The target was a DNA-directed RNA polymerase II subunit from unclassified Caudoviricetes, possibly just one domain of it.

Target sequence: MTEQKRKEIRRLEKLHGVKVGERIRLRIQSTLRDEEVDSDGVHEIRGKVYQVYERFVVIKTSFGTHPSYFWSDFEKWRVV

Starting antibody Fv, numbered sequentially along each chain: VH: QVQLQQSGAELARPGASVKLSCKASGYTFTKAIIQWLKQRPGQGLEWIGAINPENGYTKFTQKFKDKATLTADKSSTTAYMQLSSLASEDSAVYYCARLKESNYSMSYWGQGTTLTVSS VL: QAVVTQESALTTSPGETVTLTCRSSTGAVTEWNYVNWVQEKPDHLFTGLIGGTSKRIPGVPARFSGSLIGDKAALIITGAQTEDEAIYFCALDDDGVSVFGGGTKLTVL

Here is the predicted structure of the unmutated complex.
């Protein structure tokens, strides 16, 4: 990884208040039918910040998926 | 309704391999994780590993990473566990259970498959 | 590697509230462990009760609830019934790898 790439990652981390490798939770209102939708209709995404980009963030889940979210959606759904 | 139907009892000799199956129905197979567990007589549960049927991703407890192989067939909605180099300590009841990523629950379990390894 | 510890046995009576606990050797149990509670009835009949620490699985009676109490996870049975006599396991998740406790044998007399 080049020094320029490291600087860009640190810039995006600072800009969006995250760190690569940081554990995160997102609470997302489900809009799709689900046989086990609980009473609040919310599902959680749990994982770690995997990659940061200018427009979006990629999360690595514990089960090998890599969903990406626009930063506006990430900030809306993020739970501390 | 969600159902996990496991294959029937197996009898094997030491050194052989066996492939156990877990047929899922009542939900979208690729939307949940299939986990595998071992229970020896009079003992608790050991977690073996899990497979994500969507992409074939697997994880294992270190003890089982060279013992078990997990696969999933989307067309038959069936998960498989192959156990290799069988020994007497592999005699147990083996379960599959569904883990739903959206709420991280182990909601539904198969009925178990008894494996007997006799020398 | 974490060791997950549960009471080996508990006895209660119909109508009583009983609390089963689940503790980790590596530290406090938190929401990041995504605790599951499962019931084993005689003849190896396994049924999930609680997932994600506190989320009751559909079809599970309302008398079952899950929470964190201090540094432990807890399964609470409010108004125990005779059919609740079973073995109860907790499982703690760490990055998709689960560790099970030894199980608690609940007797309802």
């Amino acid at each position: 990884m080049t020094e320029q790439k490291r600087k860009e990652i640190r810039r995006l981390e600072k800009l969006h208040g995250v760190k690569v490798g940081e554990r995160i939770r997102l609470r997302i209102q489900s809009t799709l039918r689900d046989e086990e939708v609980d009473s609040d209709g919310v599902h959680e995404i749990r994982g770690k910040v995997y990659q940061v980009y200018e427009r979006f963030v990629v999360i690595k889940t514990s089960f090998g998926t890599h969903p990406s979210y626009f930063w506006s959606d990430f900030e809306k759904w993020r739970v501390v | 309704q969600v159902q996990l139907q496991q294959s029937g009892a197996e009898l094997a000799r030491p050194g052989a391999s066996v492939k156990l199956s877990c047929k899922a129905s009542g939900y979208t197979f690729t939307k949940a994780i299939i986990q595998w567990l071992k229970q020896r007589p009079g003992q608790g549960l050991e977690w073996i590993g899990a497979i994500n049927p969507e992409n074939g991703y697997t994880k294992f407890t270190q003890k089982f990473k060279d013992k078990a192989t997990l696969t999933a067939d989307k067309s038959s909605t069936t998960a498989y566990m192959q156990l290799s180099s069988l020994a007497s300590e592999d005699s147990a009841v083996y379960y599959c259970a569904r883990l739903k990523e959206s709420n991280y629950s182990m909601s539904y379990w198969g009925q178990g498959t008894t494996l007997t390894v006799s020398s | 590697q974490a060791v997950v510890t549960q009471e080996s046995a508990l006895t209660t009576s119909p109508g009583e509230t009983v609390t089963l606990t689940c503790r980790s050797s590596t530290g406090a149990v938190t929401e990041w462990n995504y605790v599951n509670w499962v019931q084993e009835k005689p003849d190896h009949l396994f049924t999930g009760l609680i997932g994600g620490t506190s989320k009751r699985i559909p079809g599970v009676p309302a008398r079952f609830s899950g929470s964190l109490i201090g540094d432990k996870a807890a399964l609470i049975i409010t108004g125990a019934q005779t059919e609740d006599e079973a073995i109860y396991f907790c499982a703690l998740d760490d990055d998709g790898v689960s560790v099970f406790g030894g199980g608690t044998k609940l007797t309802v007399l």

All structures and binding effects described here were computed, and none was measured.

## Trial 1

With heavy N52P/K100W and light W32D, predicted affinity was far lower than that of the starting design, which remained the template. Heavy N52 had hydrogen-bonded to the backbone of target F63, heavy K100 had formed salt bridges with target D34 and E36, and light W32 had lain against target R23, I24 and R25. The variant could not be placed reliably on the target. Removing a hydrogen-bonding amide, a positive charge and a broad aromatic face at once was probably too much.

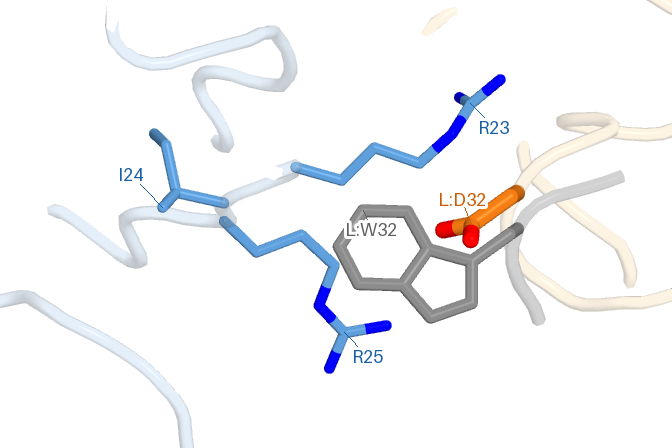
Light W32D beside target R23, I24 and R25, with the old side chain gray, the new one orange and target residues blue. The close-ups each come from a single predicted structure, whose polar contacts are dashed; the text goes by what most predictions agree on, which may be fewer bonds.

## Trial 2

Heavy N52L/S107Y probably made little difference to predicted binding, and the template was kept. Leucine traded the backbone hydrogen bond at position 52 for packing against target F63, while heavy N55 shifted its own hydrogen bond from target G64 to F63. That shift may have compensated. Position 107 made no lasting contact with either side chain.

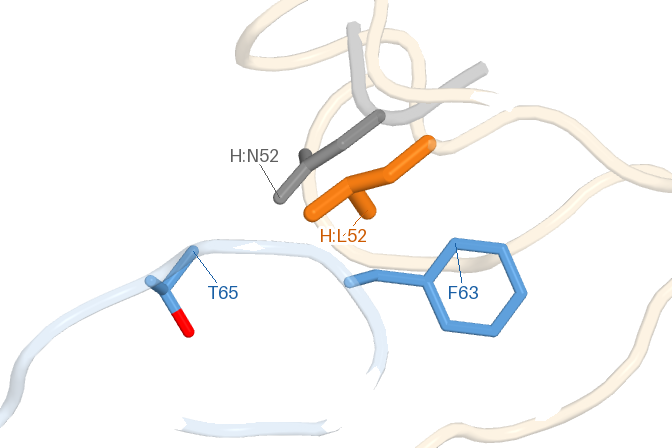
Heavy N52L with target F63 and T65.

## Trial 3

Under heavy Y57R/S102L and light W32A, predicted affinity moved downward. Heavy Y57 had covered target F63 and G64, and heavy S102 had rested on target H43 and paired backbone to backbone with E44. Again no dependable binding geometry emerged. Both such variants lacked light W32, which suggested that its ring mattered, although other mutations accompanied it each time.

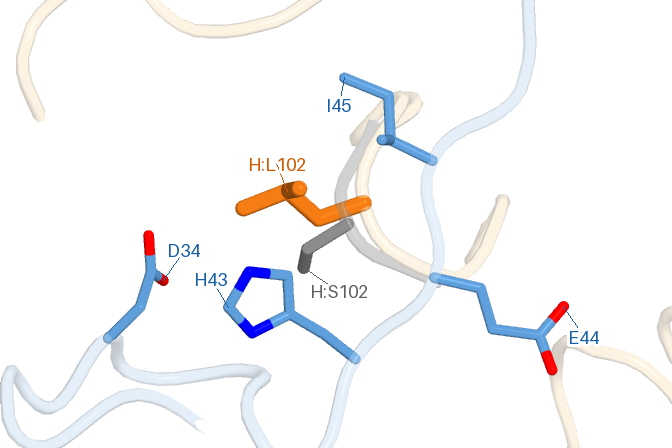
Heavy S102L with target D34, H43, E44 and I45.

## Trial 4

Heavy I33F with light K55R was predicted to be detrimental. Heavy position 33 packed on target F63 before and after. Light K55 had only grazed target D38 and E44, whereas arginine formed a salt bridge with D38 but also approached the like charge of target R27. Heavy K59 lost its hydrogen bond to the backbone of target S62. These costs may have outweighed the new ion pairs, which included heavy R98 with target E35.

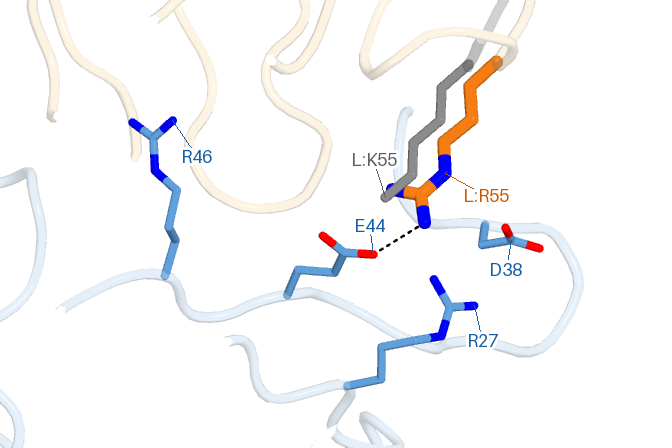
Light K55R with target R27, D38, E44 and R46.

## Trial 5

The heavy A32F/K100R/N103S variant had higher predicted affinity and became the template. Heavy F32 packed on target E35, where alanine had made no steady contact. Heavy R100 gave up the lysine's salt bridges for hydrogen bonds to the backbone of target E35 and E36, an arrangement suited to the several donors of a guanidinium group. Heavy S103 hydrogen-bonded to target D38, and light K55 now paired with that same carboxylate. The three mutations seemed to improve the hold on this acidic loop, though their shares could not be separated.

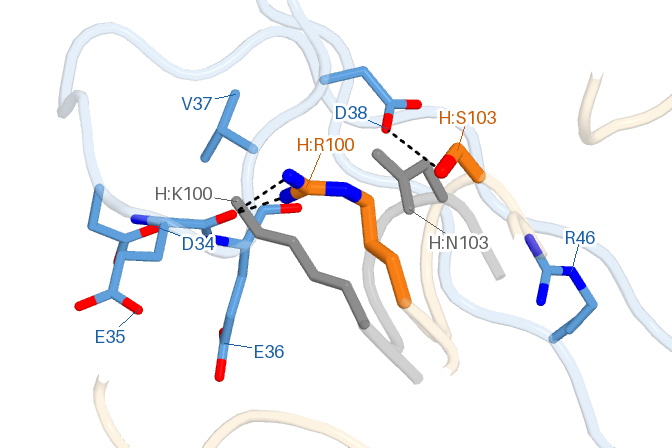
Heavy K100R/N103S along target D34 to D38, with R46.

## Trial 6

Heavy S103D with light E31N/K55H impaired predicted binding. Heavy D103 replaced a hydrogen bond to target D38 with a negative charge near target D40. Light H55 lost the salt bridge to D38, and light position 31 still only brushed target R25. Heavy T28 and R100 also let go of target E35. Making the binder more negative opposite an acidic loop was a plausible cause.

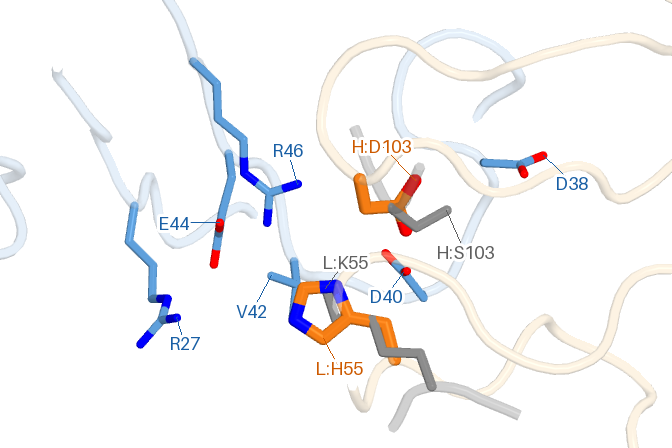
Light K55H and heavy S103D with target R27, D38, D40 and E44.

## Trial 7

Under heavy A50P/L99I/S102D, predicted affinity fell steeply. Heavy P50 gained packing on target F63, but I99 lost the contact that leucine had made with that ring, perhaps because isoleucine branches closer to the backbone. Heavy D102 lay against target E44 without the serine's hydrogen bond to its backbone. Heavy K59 and R100 also lost backbone hydrogen bonds, to target S62 and E35 respectively.

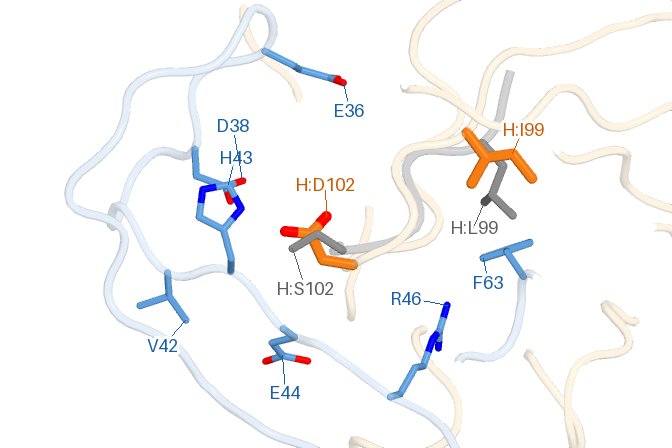
Heavy L99I/S102D with target E36, H43, E44 and F63.

## Trial 8

For heavy I33L with light D94N/G96S, the computed verdict was unfavorable. Heavy L33 still packed on target F63, and light N94 lost a marginal contact with target R23. Light S96 added a hydrogen bond to target S62, but heavy K59 lost its bond to that residue's backbone, and heavy L99 left F63. The new polar contact apparently did not repay this rearrangement.

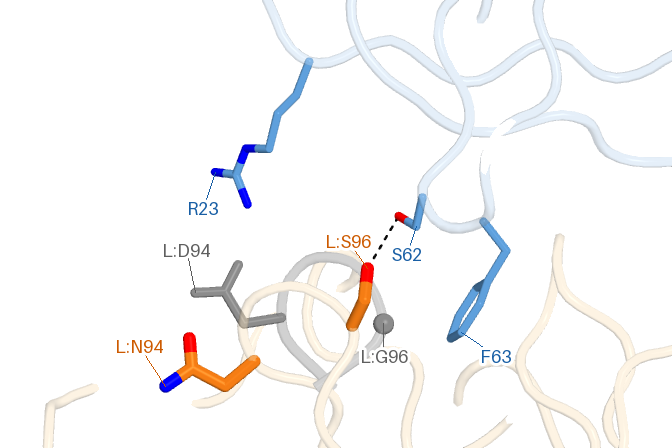
Light D94N/G96S with target R23, S62 and F63.

## Trial 9

Predicted affinity was lower for heavy Y57W/E101Q with light K55I than for the template. The larger ring of heavy W57 reached target S62 as well as F63 and G64, and heavy Q101 kept its packing on F63. Light I55, however, could not form the salt bridge with target D38, and heavy K59 and S102 lost hydrogen bonds to the target backbone. Extra surface contact seemed a poor exchange for these polar links.

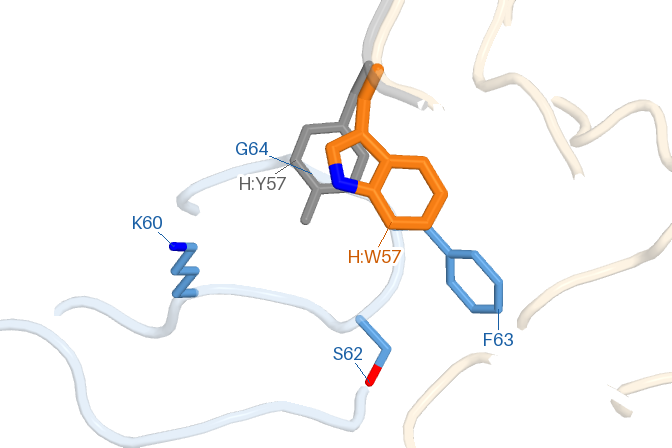
Heavy Y57W with target K60, S62, F63 and G64.

## Trial 10

Heavy Y57F/Y104N left predicted binding about the same, so the template stayed. Heavy F57 covered target F63 and G64 as tyrosine had, suggesting that the hydroxyl was dispensable. Heavy Y104 had packed on target R46 and F63, while asparagine scarcely reached R46. Either that ring contributed little, or a new hydrogen bond from heavy E101 to the target S62 backbone offset its loss.

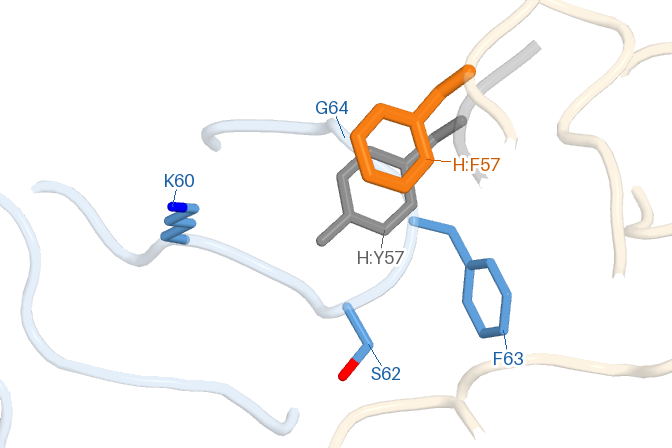
Heavy Y57F with target K60, S62, F63 and G64.

## Trial 11

Under heavy Y57F/R100K/S103T, modelled affinity declined. Heavy F57 again preserved its packing. Heavy K100 formed a salt bridge with target D34 but lacked the arginine's hydrogen bonds to the E35 and E36 backbone, and heavy T103 lost the bond to target D38. Since Y57F had been tolerated in the previous combination, suspicion fell on the two conservative substitutions facing the acidic loop.

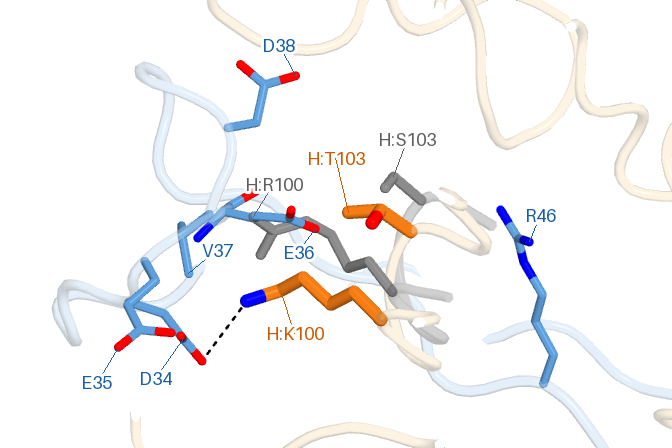
Heavy R100K/S103T along target D34 to D38, with R46.

## Trial 12

Heavy R100K/S103T/Y104D was judged detrimental to predicted binding. Heavy D104 formed a salt bridge with target R46 but no longer touched F63. Heavy K100 held the backbone of target E36 without that of E35, T103 barely reached target D38, and heavy T28 lost its hydrogen bonds to E35. This second decline with R100K/S103T supported arginine and serine as the better pair, and the added salt bridge did not rescue the variant.

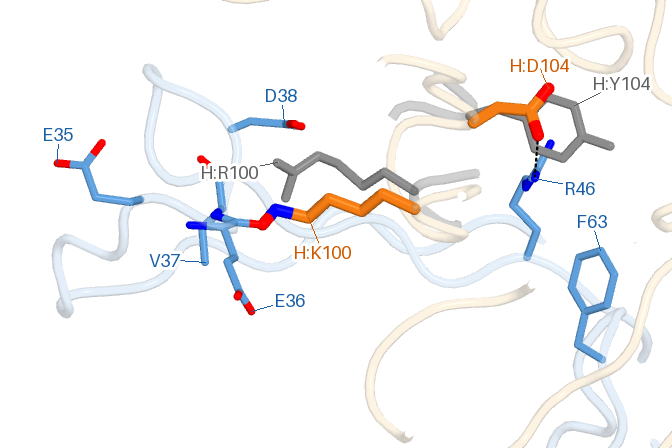
Heavy R100K/Y104D with target E35, E36, R46 and F63.

## Trial 13

The variant with heavy Y104F and light D95N showed weaker predicted affinity. Heavy F104 stayed on target F63 but left R46. Light D95 had formed a salt bridge with target K48 and a hydrogen bond with S62, and asparagine kept neither. The K48 bridge had also vanished in trial 10 without a net penalty, so its loss alone was an unlikely explanation.

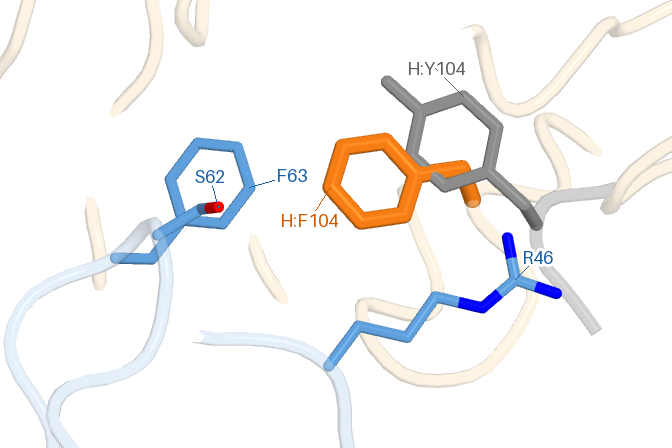
Heavy Y104F with target R46, S62 and F63.

## Trial 14

Heavy N52Y with light K55R/D95Y greatly impaired predicted binding. Heavy Y52 packed on target F63 and T65 in place of the backbone hydrogen bond. Light R55 paired with target E44 instead of D38, and light Y95 lay against target K48 and S62. Meanwhile heavy T28, K31 and F32 all lost contacts with target E35 or E36. The bulkier residues may have shifted the antibody away from the acidic loop.

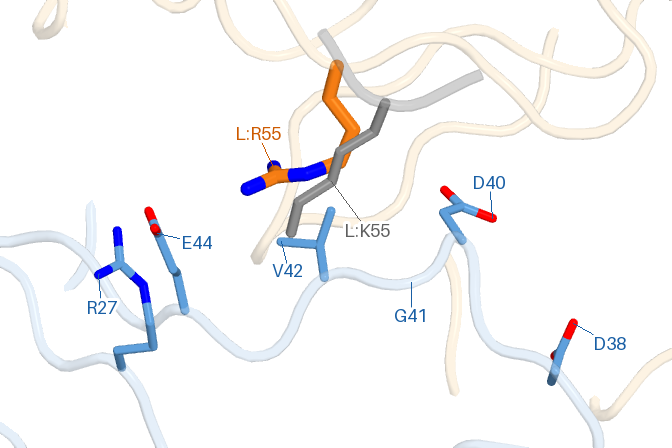
Light K55R with target R27, D38, V42 and E44.

## Trial 15

Under heavy Y104V and light N33D/D95Y, predicted affinity rose, and this variant became the template. Light Y95 now packed on target R23, R25, R46 and G47, while its backbone hydrogen-bonded to S62. An aromatic face suits the flat guanidinium groups and aliphatic stems of arginines. Heavy V104 only skimmed R46, and its smaller size may have made room for the tyrosine, which had sat differently in trial 14. Light D33 made no steady contact. Light W32 moved from target R23 and I24 toward R27 and V79, and light E31 gained a salt bridge with R27.

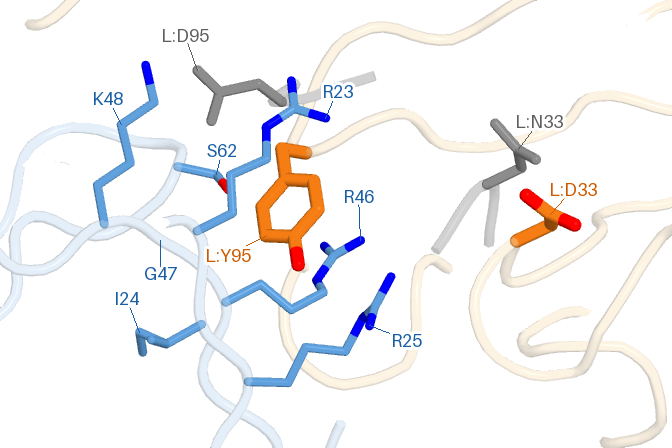
Light N33D/D95Y with target R23, R25, R46, G47, K48 and S62.

## Trial 16

Heavy Y57F/S107D was predicted to be strongly beneficial and was carried forward as the template. Heavy F57 kept target F63 and G64 but lost contact with K60, and D107 had no lasting target contact. Elsewhere, heavy A50 packed on F63, and heavy F32 and the E101 backbone engaged target E36. The contacts of the mutated residues did not explain so large a gain. An indirect effect of D107 on the CDR-H3 loop was possible but untested.

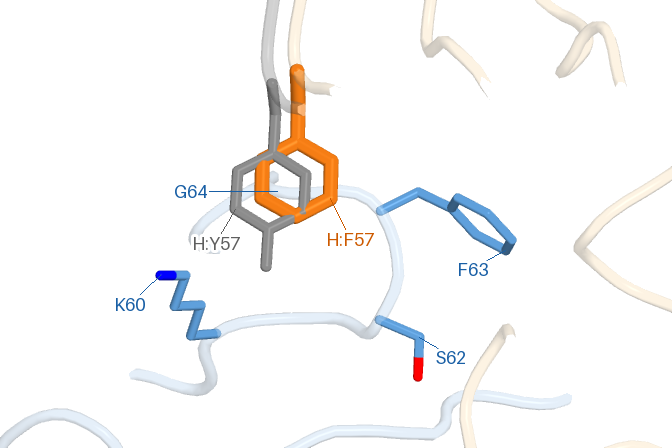
Heavy Y57F with target K60, S62, F63 and G64.

## Trial 17

With heavy V104Y and light E31S/Y95D, predicted affinity was far below the template's. Light D95 hydrogen-bonded to target S62 but gave up the packing on R23, R25 and R46. Light S31 exchanged the salt bridge with target R27 for hydrogen bonds to R25. Heavy Y104 packed on R46, as valine had by then, and the backbones of heavy E101 and S102 lost their bonds to target E36. The result was consistent with light Y95 and heavy V104 working together, although E31S could also have contributed.

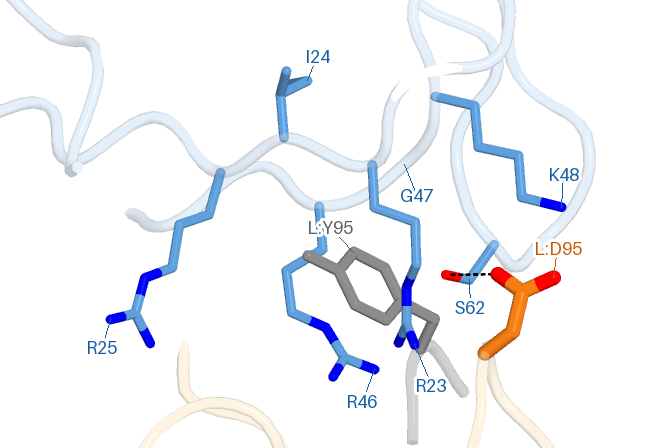
Light Y95D with target R23, R25, R46 and S62.

## Trial 18

Heavy K59H/L99I sharply weakened predicted binding. Heavy H59 packed on target F63 instead of hydrogen-bonding to the S62 backbone, and I99 barely met F63. Heavy A50 also left that ring, and heavy E101 and S102 lost backbone bonds to target E36. As in trial 7, a large decline accompanied both L99I and the loss of the K59 hydrogen bond, so the two could not be disentangled.

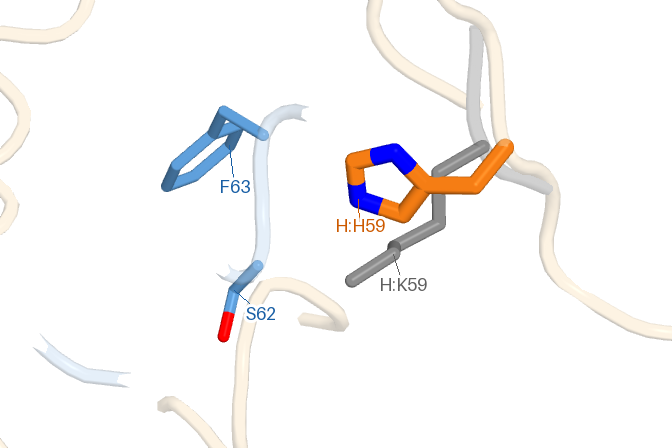
Heavy K59H with target S62 and F63.

## What the predictions favored

The best design came from trial 16 and was predicted to bind far better than the start, with a confidently modelled interface. It carried heavy A32F/Y57F/K100R/N103S/Y104V/S107D and light N33D/D95Y.

Final sequence: VH: QVQLQQSGAELARPGASVKLSCKASGYTFTKFIIQWLKQRPGQGLEWIGAINPENGFTKFTQKFKDKATLTADKSSTTAYMQLSSLASEDSAVYYCARLRESSVSMDYWGQGTTLTVSS VL: QAVVTQESALTTSPGETVTLTCRSSTGAVTEWDYVNWVQEKPDHLFTGLIGGTSKRIPGVPARFSGSLIGDKAALIITGAQTEDEAIYFCALDDYGVSVFGGGTKLTVL

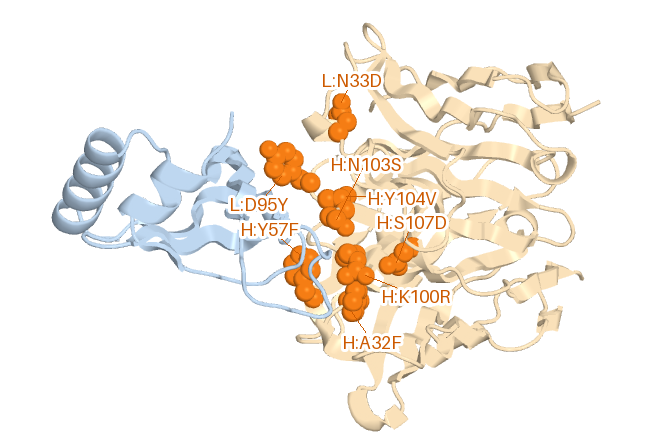
The final complex, with the target pale blue, the binder pale orange and side chains that differ from the start as orange spheres.

Around target F63, the predictions favored hydrophobic packing from heavy I33, A50, F57 and L99, with heavy N52, N55 and K59 hydrogen-bonding to the backbone of target S62 to G64. Every variant seen to lose the K59 bond fared worse, and none with a bulkier residue at heavy 33, 52 or 57 improved on its template.

At the acidic loop from target D34 to D40, they favored cations and hydrogen-bond donors: heavy T28, K31, R100, S102 and S103, and light K55, with heavy F32 packing alongside.

On target R23, R25, R27 and R46, they favored the aromatic faces of light W32, Y34 and Y95, flanked by acidic light E31, D93 and D94, with a small valine at heavy 104.

Changes to avoid included acids at heavy 102 or 103, isoleucine at heavy 99, the heavy R100K/S103T pair, and replacement of light W32 or K55. Every trial combined mutations, so these preferences remained inferences from groups of changes.